Researcher: The target is a gamma carbonic anhydrase family protein from Gammaproteobacteria.

Target sequence: MSIRSFQQHTPKLGARVFVDPTAVVLGDVEIGEDSSVWPLTVIRCTLGSRILVGMGSIVMDGAVVEDEVIIAAGSLVPPGKRLESGYLYVGSPVKQARPLTDKERSFFAYTAGNYVRLKDGHLAEQG

Starting nanobody sequence: QVQLVESGGGLVQPGRSLRLSCAASGYSIEYLDMAWYRQAPGKQRELVASILFFGFTEYADSVKGRFTISRDNGKNTVYLQMNSLKPEDTAVYYCNVEGTDYWGQGTQVTVSS

Folding the sequences together gives this model.
């Protein structure tokens, strides 16, 4: 199970949220609608709506991820860090890299029915 | 300032294939969304294919199943594999950093018998 309770709290998932089976979602976590959590991630904070957490990323406790944010693969979001809406964040630790494109914003609604193709496409791009 | 240089165009017969390349310089494409557009004589430029920085692709309906966009971030290059070419694919093909005004100068593709 990639989602589990911590200290008697069960994570809450919004509509059309994708969490890859290899991701670890720990504790009192809420994930807003149309968000996706990709393989090998660790999530310990509440995420807004329309979030993409890229493969291999770690989002530490106390972080605040606002709506419409993409966290690139292999990123570290430090404890307590706030990620502002509408941006791509990259790195370990993350930096605000650029505004999201219109195509990226459109992507969030696409995730529920297509997560396998998206995961495979991402891995192929990195190969 | 990013520069984009397309190559691989040419004259080919219907049903044949071409592979276009878009070499980027001056800036890494690793975290950029990239696209191919085309413009036929007397028509507006249209999207052919796009690839988001994390690998998601989209295609115009007219090319789905025949064209494949890909990227090689290590070579800072985007590709368009064009199979089963048709006369209506004849156009100048342009590489673009999606969401920006950075365009290549284009490469001509002509499909005729």
């Amino acid at each position: 199970m990639s989602i589990r309770s911590f200290q008697q709290h069960t994570p809450k998932l919004g509509a059309r949220v994708f969490v890859d089976p290899t991701a670890v979602v720990l504790g009192d976590v809420e994930i807003g609608e149309d968000s996706s959590v990709w393989p090998l991630t660790v999530i310990r904070c509440t995420l807004g709506s329309r979030i993409l957490v890229g493969m291999g990323s770690i989002v530490m406790d106390g972080a605040v991820v606002e709506d419409e944010v993409i966290i690139a693969a292999g990123s570290l979001v430090p404890p307590g860090k706030r990620l502002e809406s509408g941006y791509l964040y990259v790195g370990s630790p993350v930096k605000q890299a650029r505004p999201l494109t219109d195509k990226e914003r459109s992507f969030f609604a696409y995730t529920a029915g297509n997560y396998v193709r998206l995961k495979d496409g991402h891995l192929a791009e990195q190969g | 300032q990013v520069q984009l240089v397309e190559s691989g165009g040419g004259l080919v017969q219907p049903g044949r294939s071409l592979r276009l390349s878009c070499a980027a310089s001056g800036y890494s494409i690793e975290y950029l969304d990239m696209a191919w557009y085309r413009q036929a004589p007397g028509k507006q430029r249209e999207l052919v294919a796009s690839i988001l920085f994390f690998g998601f692709t989209e295609y115009a309906d007219s090319v789905k199943g025949r064209f494949t966009i890909s990227r090689d971030n290590g070579k800072n290059t985007v590709y368009l594999q064009m199979n089963s070419l048709k006369p209506e694919d004849t156009a100048v093909y342009y590489c673009n950093v999606e969401g920006t005004d950075y365009w290549g100068q284009g490469t001509q593709v002509t499909v005729s018998s």

Modeller: All structures and binding outcomes here are computed, not measured.

Researcher: Numbering each chain sequentially, would the nanobody hold on more firmly with Y31E+F54M+G55R?

Modeller: No, far less firmly, by prediction. In the starting design, binder Tyr31 in CDR1 rests on target Ala72 and Val90. In CDR2, Phe54 lies against target Trp38, Leu52 and Phe107, while Gly55 grazes target His122. The variant has no reliable pose, and no single replacement can be blamed.

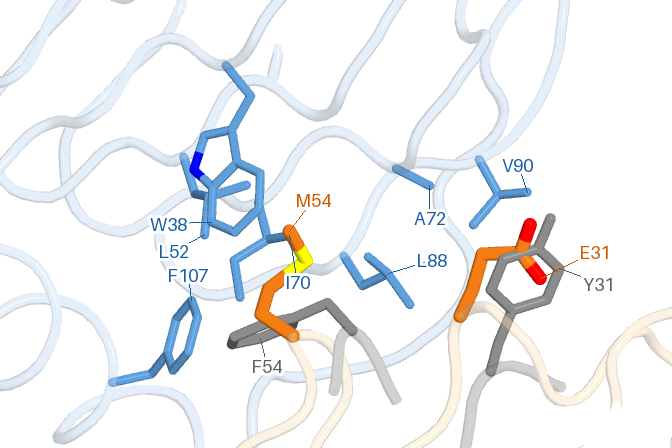
F54M and Y31E near target Trp38, Leu52, Val90 and Phe107, with old side chains gray, new ones orange and target residues blue. Each close-up shows one of several predicted models, with close polar atoms joined by dashes; the description keeps to bonds found in a majority of the models.

Researcher: What is F54Y+F56D+E98Y likely to do to binding?

Modeller: Likely diminish it greatly. Binder Phe56 covers target Phe107, Tyr110 and Leu118, and binder Glu98 in CDR3 forms a salt bridge with target Lys103. The variant cannot be placed with confidence. Putting a charge on a hydrophobic patch and removing that bridge could both hurt, as could altering Phe54.

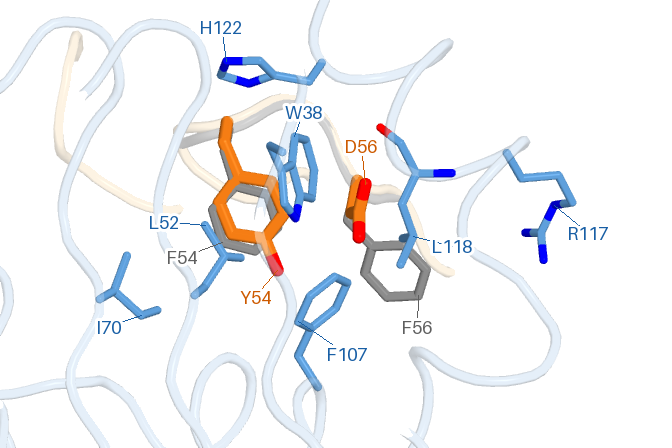
F54Y and F56D, overlaid on the earlier pose, near target Trp38, Phe107 and Leu118.

Researcher: Is Y31F better, worse or the same as the incumbent, our best design so far?

Modeller: About the same in predicted binding, so it is not kept. Phenylalanine retains the packing on target Ala72 and Val90 and the backbone hydrogen bond to target Arg98. The tyrosine hydroxyl appears dispensable.

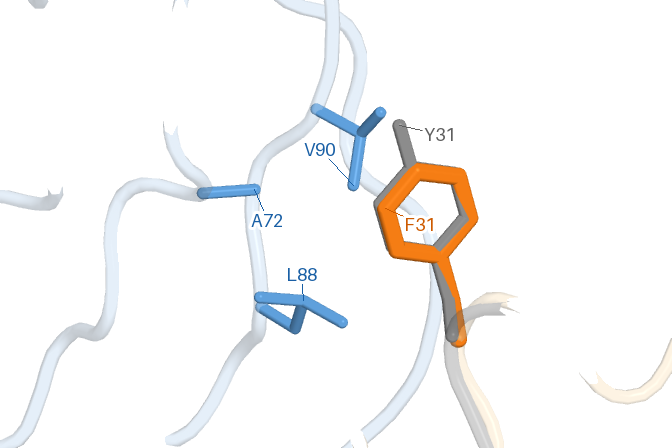
Y31F beside target Ala72, Leu88 and Val90.

Researcher: In a phrase, what follows from Y31D+G55V+E98I?

Modeller: A steep predicted decline. No dependable pose emerges. Aspartate is a poor chemical match for the nonpolar surface under binder Tyr31, valine restricts the backbone more than glycine, and isoleucine cannot form a salt bridge with target Lys103. Any of these might contribute.

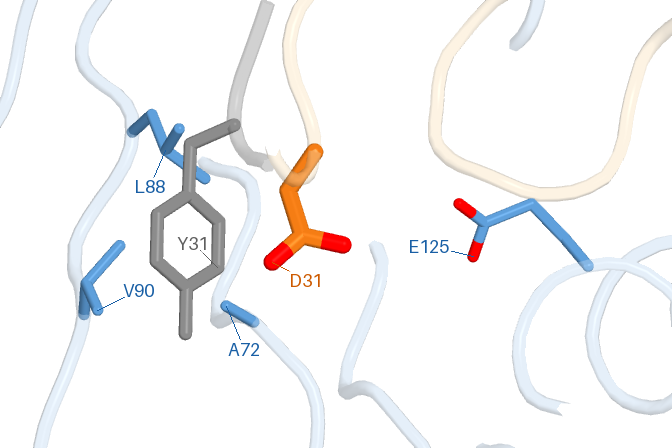
Y31D, overlaid on the earlier pose, near target Ala72, Leu88 and Val90.

Researcher: Would F54Y alone give a firmer hold?

Modeller: No, a far weaker one is predicted. One added hydroxyl is enough to leave the pose uncertain. I infer that the hydrophobic site formed by target Trp38, Leu52 and Phe107 lacks room or a polar partner for it. This replacement could also account for the second trial.

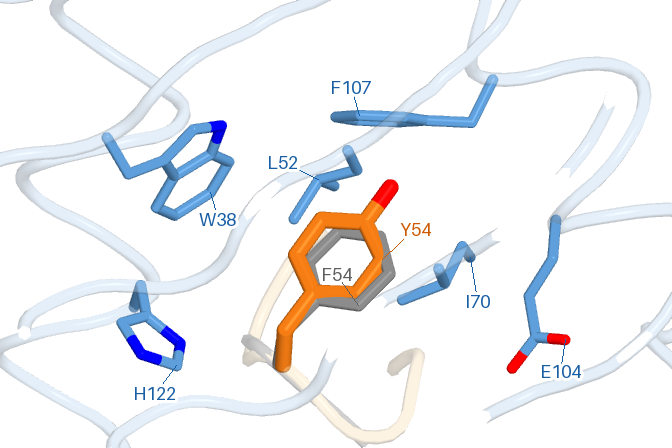
F54Y, overlaid on the earlier pose, among target Trp38, Leu52 and Phe107.

Researcher: What should we expect from Y31E+F53M+F54W?

Modeller: Probably much weaker binding. Binder Phe53 in CDR2 sits against target Ile70, Leu88 and Glu104. Methionine gives up that ring, tryptophan enlarges its neighbour, and glutamate brings charge to position 31. Their effects are inseparable, and no convincing pose remains.

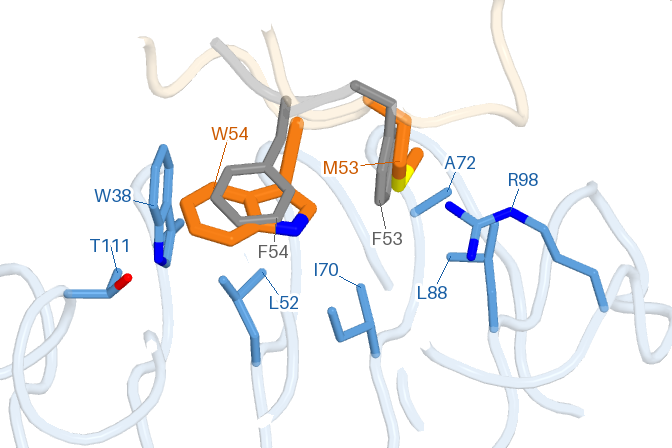
F54W and F53M near target Trp38, Leu52, Ile70 and Leu88.

Researcher: How does L32E compare with the incumbent?

Modeller: Better, by prediction, and it becomes the incumbent. Binder Leu32 in CDR1 only brushes target Arg98, whereas glutamate forms a salt bridge with it, joining binder Asp33. That new pairing apparently outweighs the loss of the bridge between binder Glu58 and target Lys103.

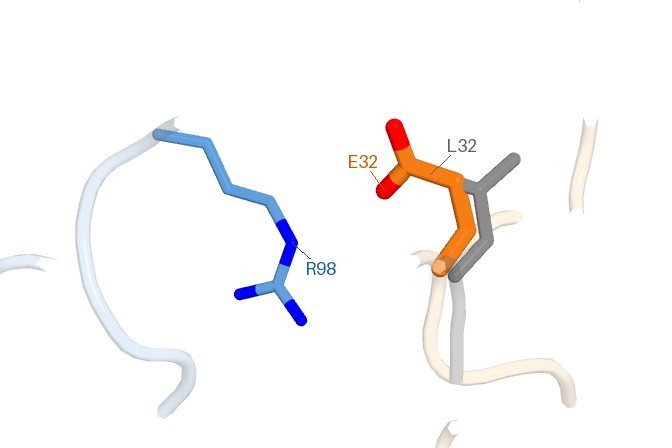
L32E beside target Arg98.

Researcher: Briefly, what is the consequence of S50E+L52P+F56L?

Modeller: A large computed decline. In CDR2, binder Ser50 and Leu52 both lean on target Lys103, and Phe56 on target Phe107 and Tyr110. Glutamate might seem to suit the lysine, but proline may distort the loop and leucine removes an aromatic ring. With no trustworthy pose, the cause stays open.

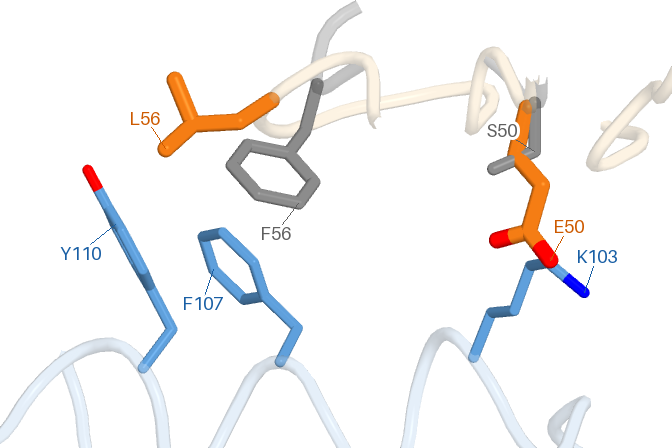
F56L and S50E, overlaid on the earlier pose, near target Lys103, Phe107 and Tyr110.

Researcher: Would Y31I+F56H+E58D tighten the grip?

Modeller: No, the modelled grip is about the same, and the incumbent stays. Binder Ile31 trades target Ala72 for Leu88, keeping Val90 and the backbone bond to Arg98. Binder His56 retains target Phe107 but loses Tyr110. Binder Asp58 gives up an already faint contact with target Lys103.

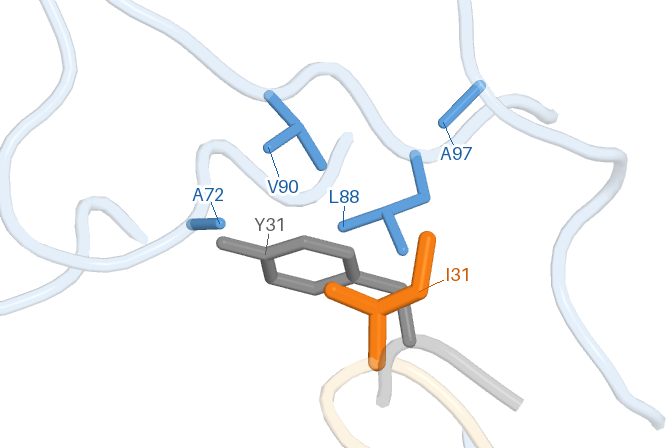
Y31I near target Ala72, Leu88 and Val90.

Researcher: What is Y31I likely to do by itself?

Modeller: Likely very little, so it is not adopted. Isoleucine again settles on target Leu88 and Val90, with the backbone bond intact. Binder position 31 seems to accept a nonpolar side chain without a ring.

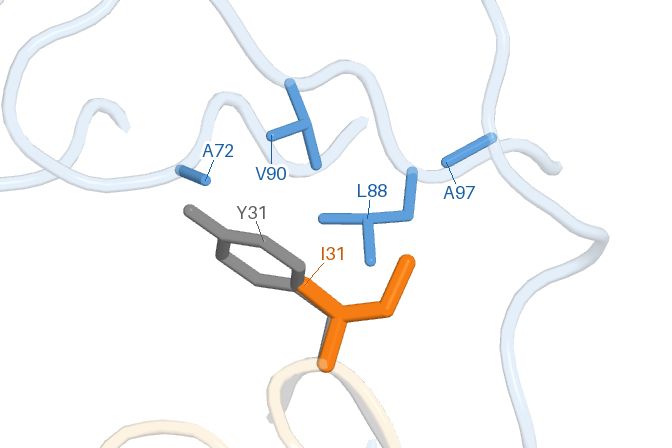
Y31I beside target Leu88, Val90 and Ala97.

Researcher: Is F53I+F54V+F56I better, worse or the same?

Modeller: Far worse, as predicted. In the incumbent, these binder rings cover target Ile70, Ala72, Leu88, Leu52, Phe107 and Tyr110. The smaller, branched replacements yield no reliable pose. Hydrophobicity alone is apparently insufficient, and reach or flat shape probably matters somewhere in this group.

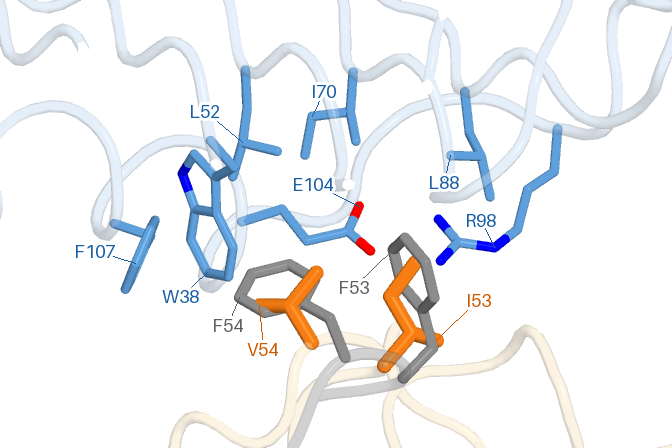
F53I and F54V, overlaid on the earlier pose, near target Trp38, Ile70, Leu88 and Phe107.

Researcher: In short, what comes of Y31F+E32L+E58D?

Modeller: A sharp predicted decline. Binder Leu32 surrenders the salt bridge to target Arg98, and binder Phe31 loses target Ala72. Binder Asp58 gains a bridge to target Lys103, but binder Glu98 loses its own. Reversing L32E probably contributes, though this trial does not isolate it.

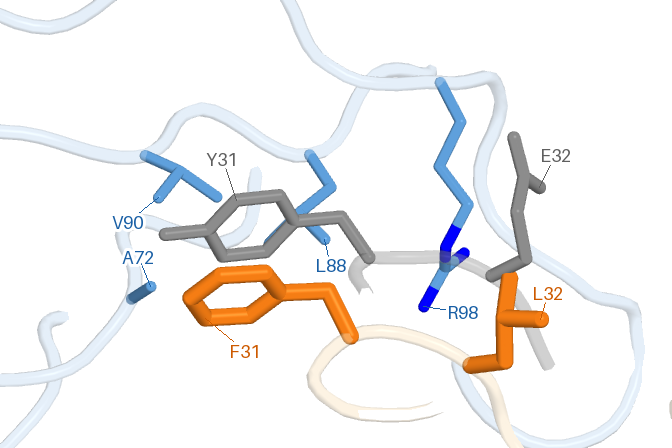
Y31F and E32L near target Ala72, Val90 and Arg98.

Researcher: Would the binder hold more firmly with Y31W+S50H+F53T?

Modeller: No, it is expected to hold far less firmly. Binder positions 31 and 50 gain bulk beside target Val90 and Lys103 respectively, while threonine removes the ring lying on target Ile70 and Leu88. Crowding or lost packing could explain the lack of a credible pose.

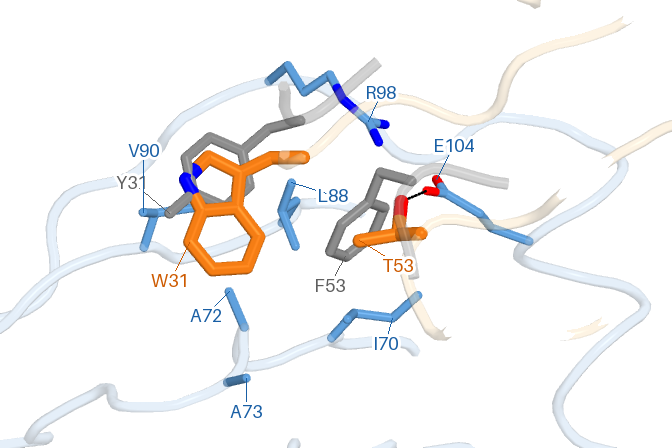
Y31W and F53T near target Ile70, Ala72, Leu88 and Val90.

Researcher: What is the likely effect of E30R+M34L+F56H?

Modeller: Likely enhanced binding, and this variant becomes the incumbent, with Glu32 retained. Binder positions 30 and 34 in CDR1 make no lasting target contact before or after. Binder His56 lies against target Phe107 and Tyr110, as phenylalanine does. These contacts do not explain the gain, and no one replacement earns the credit.

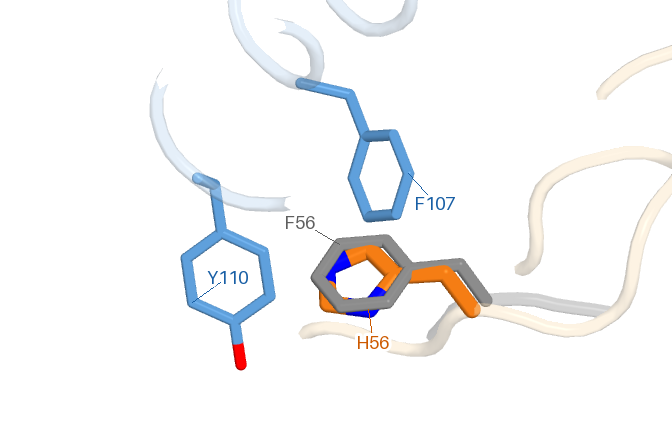
F56H beside target Phe107 and Tyr110.

Researcher: Where does L52I stand against the incumbent?

Modeller: It is predicted to bind worse. Binder Ile52 keeps target Lys103 and Phe107 and adds Glu104, but binder Phe54 loses its contact with target Trp38. Branching nearer the backbone may nudge that sensitive ring, so an added contact need not mean a gain.

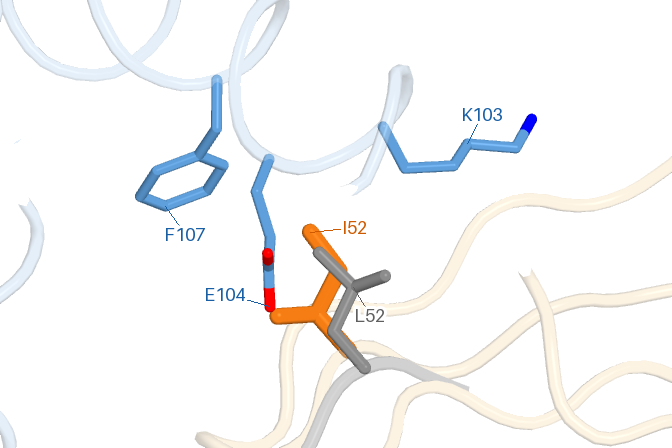
L52I beside target Lys103, Glu104 and Phe107.

Researcher: What does Y31R+S50T+L52E do?

Modeller: A severe decline is computed. Binder positions 31 and 52 become charged where they had rested on target Val90 and Phe107 respectively, and position 50 gains a methyl group beside target Lys103. The charges may suit those nonpolar surfaces poorly, but there is no secure pose to check.

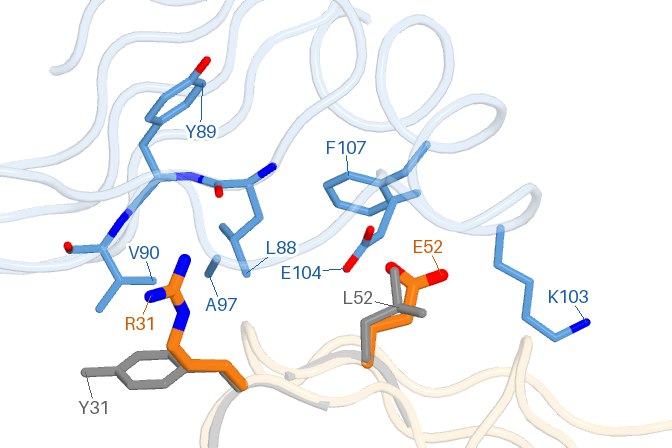
Y31R and L52E, overlaid on the earlier pose, near target Val90, Lys103 and Phe107.

Researcher: Would E32L+H56F+E58D strengthen the hold?

Modeller: No, it is predicted to weaken it. Binder Phe56 adds contact with target Leu118, and position 58 stays out of steady contact. However, the salt bridges from binder Glu32 to target Arg98 and from binder Glu98 to target Lys103 disappear, and binder Phe54 leaves target Trp38. The result fits a role for Glu32 without singling it out.

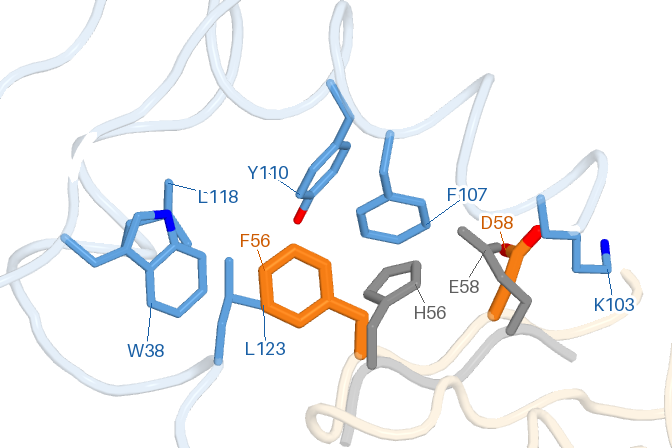
H56F and E58D near target Lys103, Phe107, Tyr110 and Leu118.

Researcher: Which design comes out best overall?

Modeller: The one carrying E30R+L32E+M34L+F56H. It is predicted to bind far better than the start, with moderate confidence in the modelled interface.

Final sequence: QVQLVESGGGLVQPGRSLRLSCAASGYSIRYEDLAWYRQAPGKQRELVASILFFGHTEYADSVKGRFTISRDNGKNTVYLQMNSLKPEDTAVYYCNVEGTDYWGQGTQVTVSS

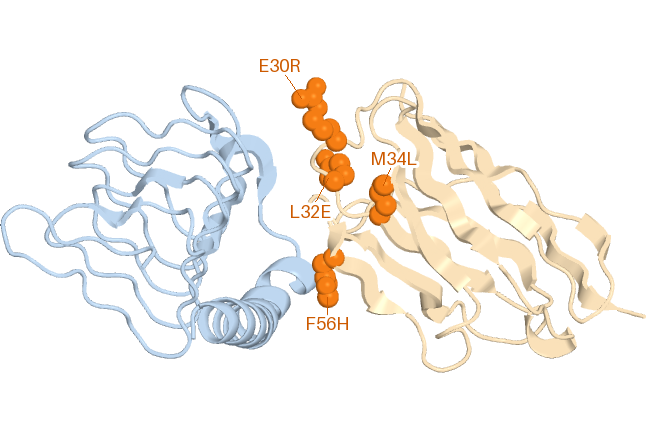
The final complex, with the target pale blue, the binder pale orange and side chains that differ from the start as orange spheres.

Researcher: What does this target want from a binder?

Modeller: The predictions favor a hydrophobic CDR2 flanked by acidic side chains. Binder Phe54 sits against target Trp38, Leu52 and Phe107, and Phe53 covers target Ile70, Ala72, Leu88 and Glu104, although Phe53 is never tested alone. Leucine is preferred to isoleucine at binder position 52, and either histidine or phenylalanine can meet target Phe107 and Tyr110 from position 56. Position 31 accepts tyrosine, phenylalanine or isoleucine against target Val90.

Among the charges, the clearest predicted gain is binder Glu32, which joins Asp33 in pairing with target Arg98. Binder Glu98 pairs with target Lys103, beside the small binder Ser50. Binder Arg30 and Leu34 come along without a demonstrated role.

The predictions argue against tyrosine at binder position 54 and against giving up Glu32. Every variant with a charge at 31, or a replacement at 50, 53 or 54, also fares far worse, though nearly all of that evidence comes from combined replacements.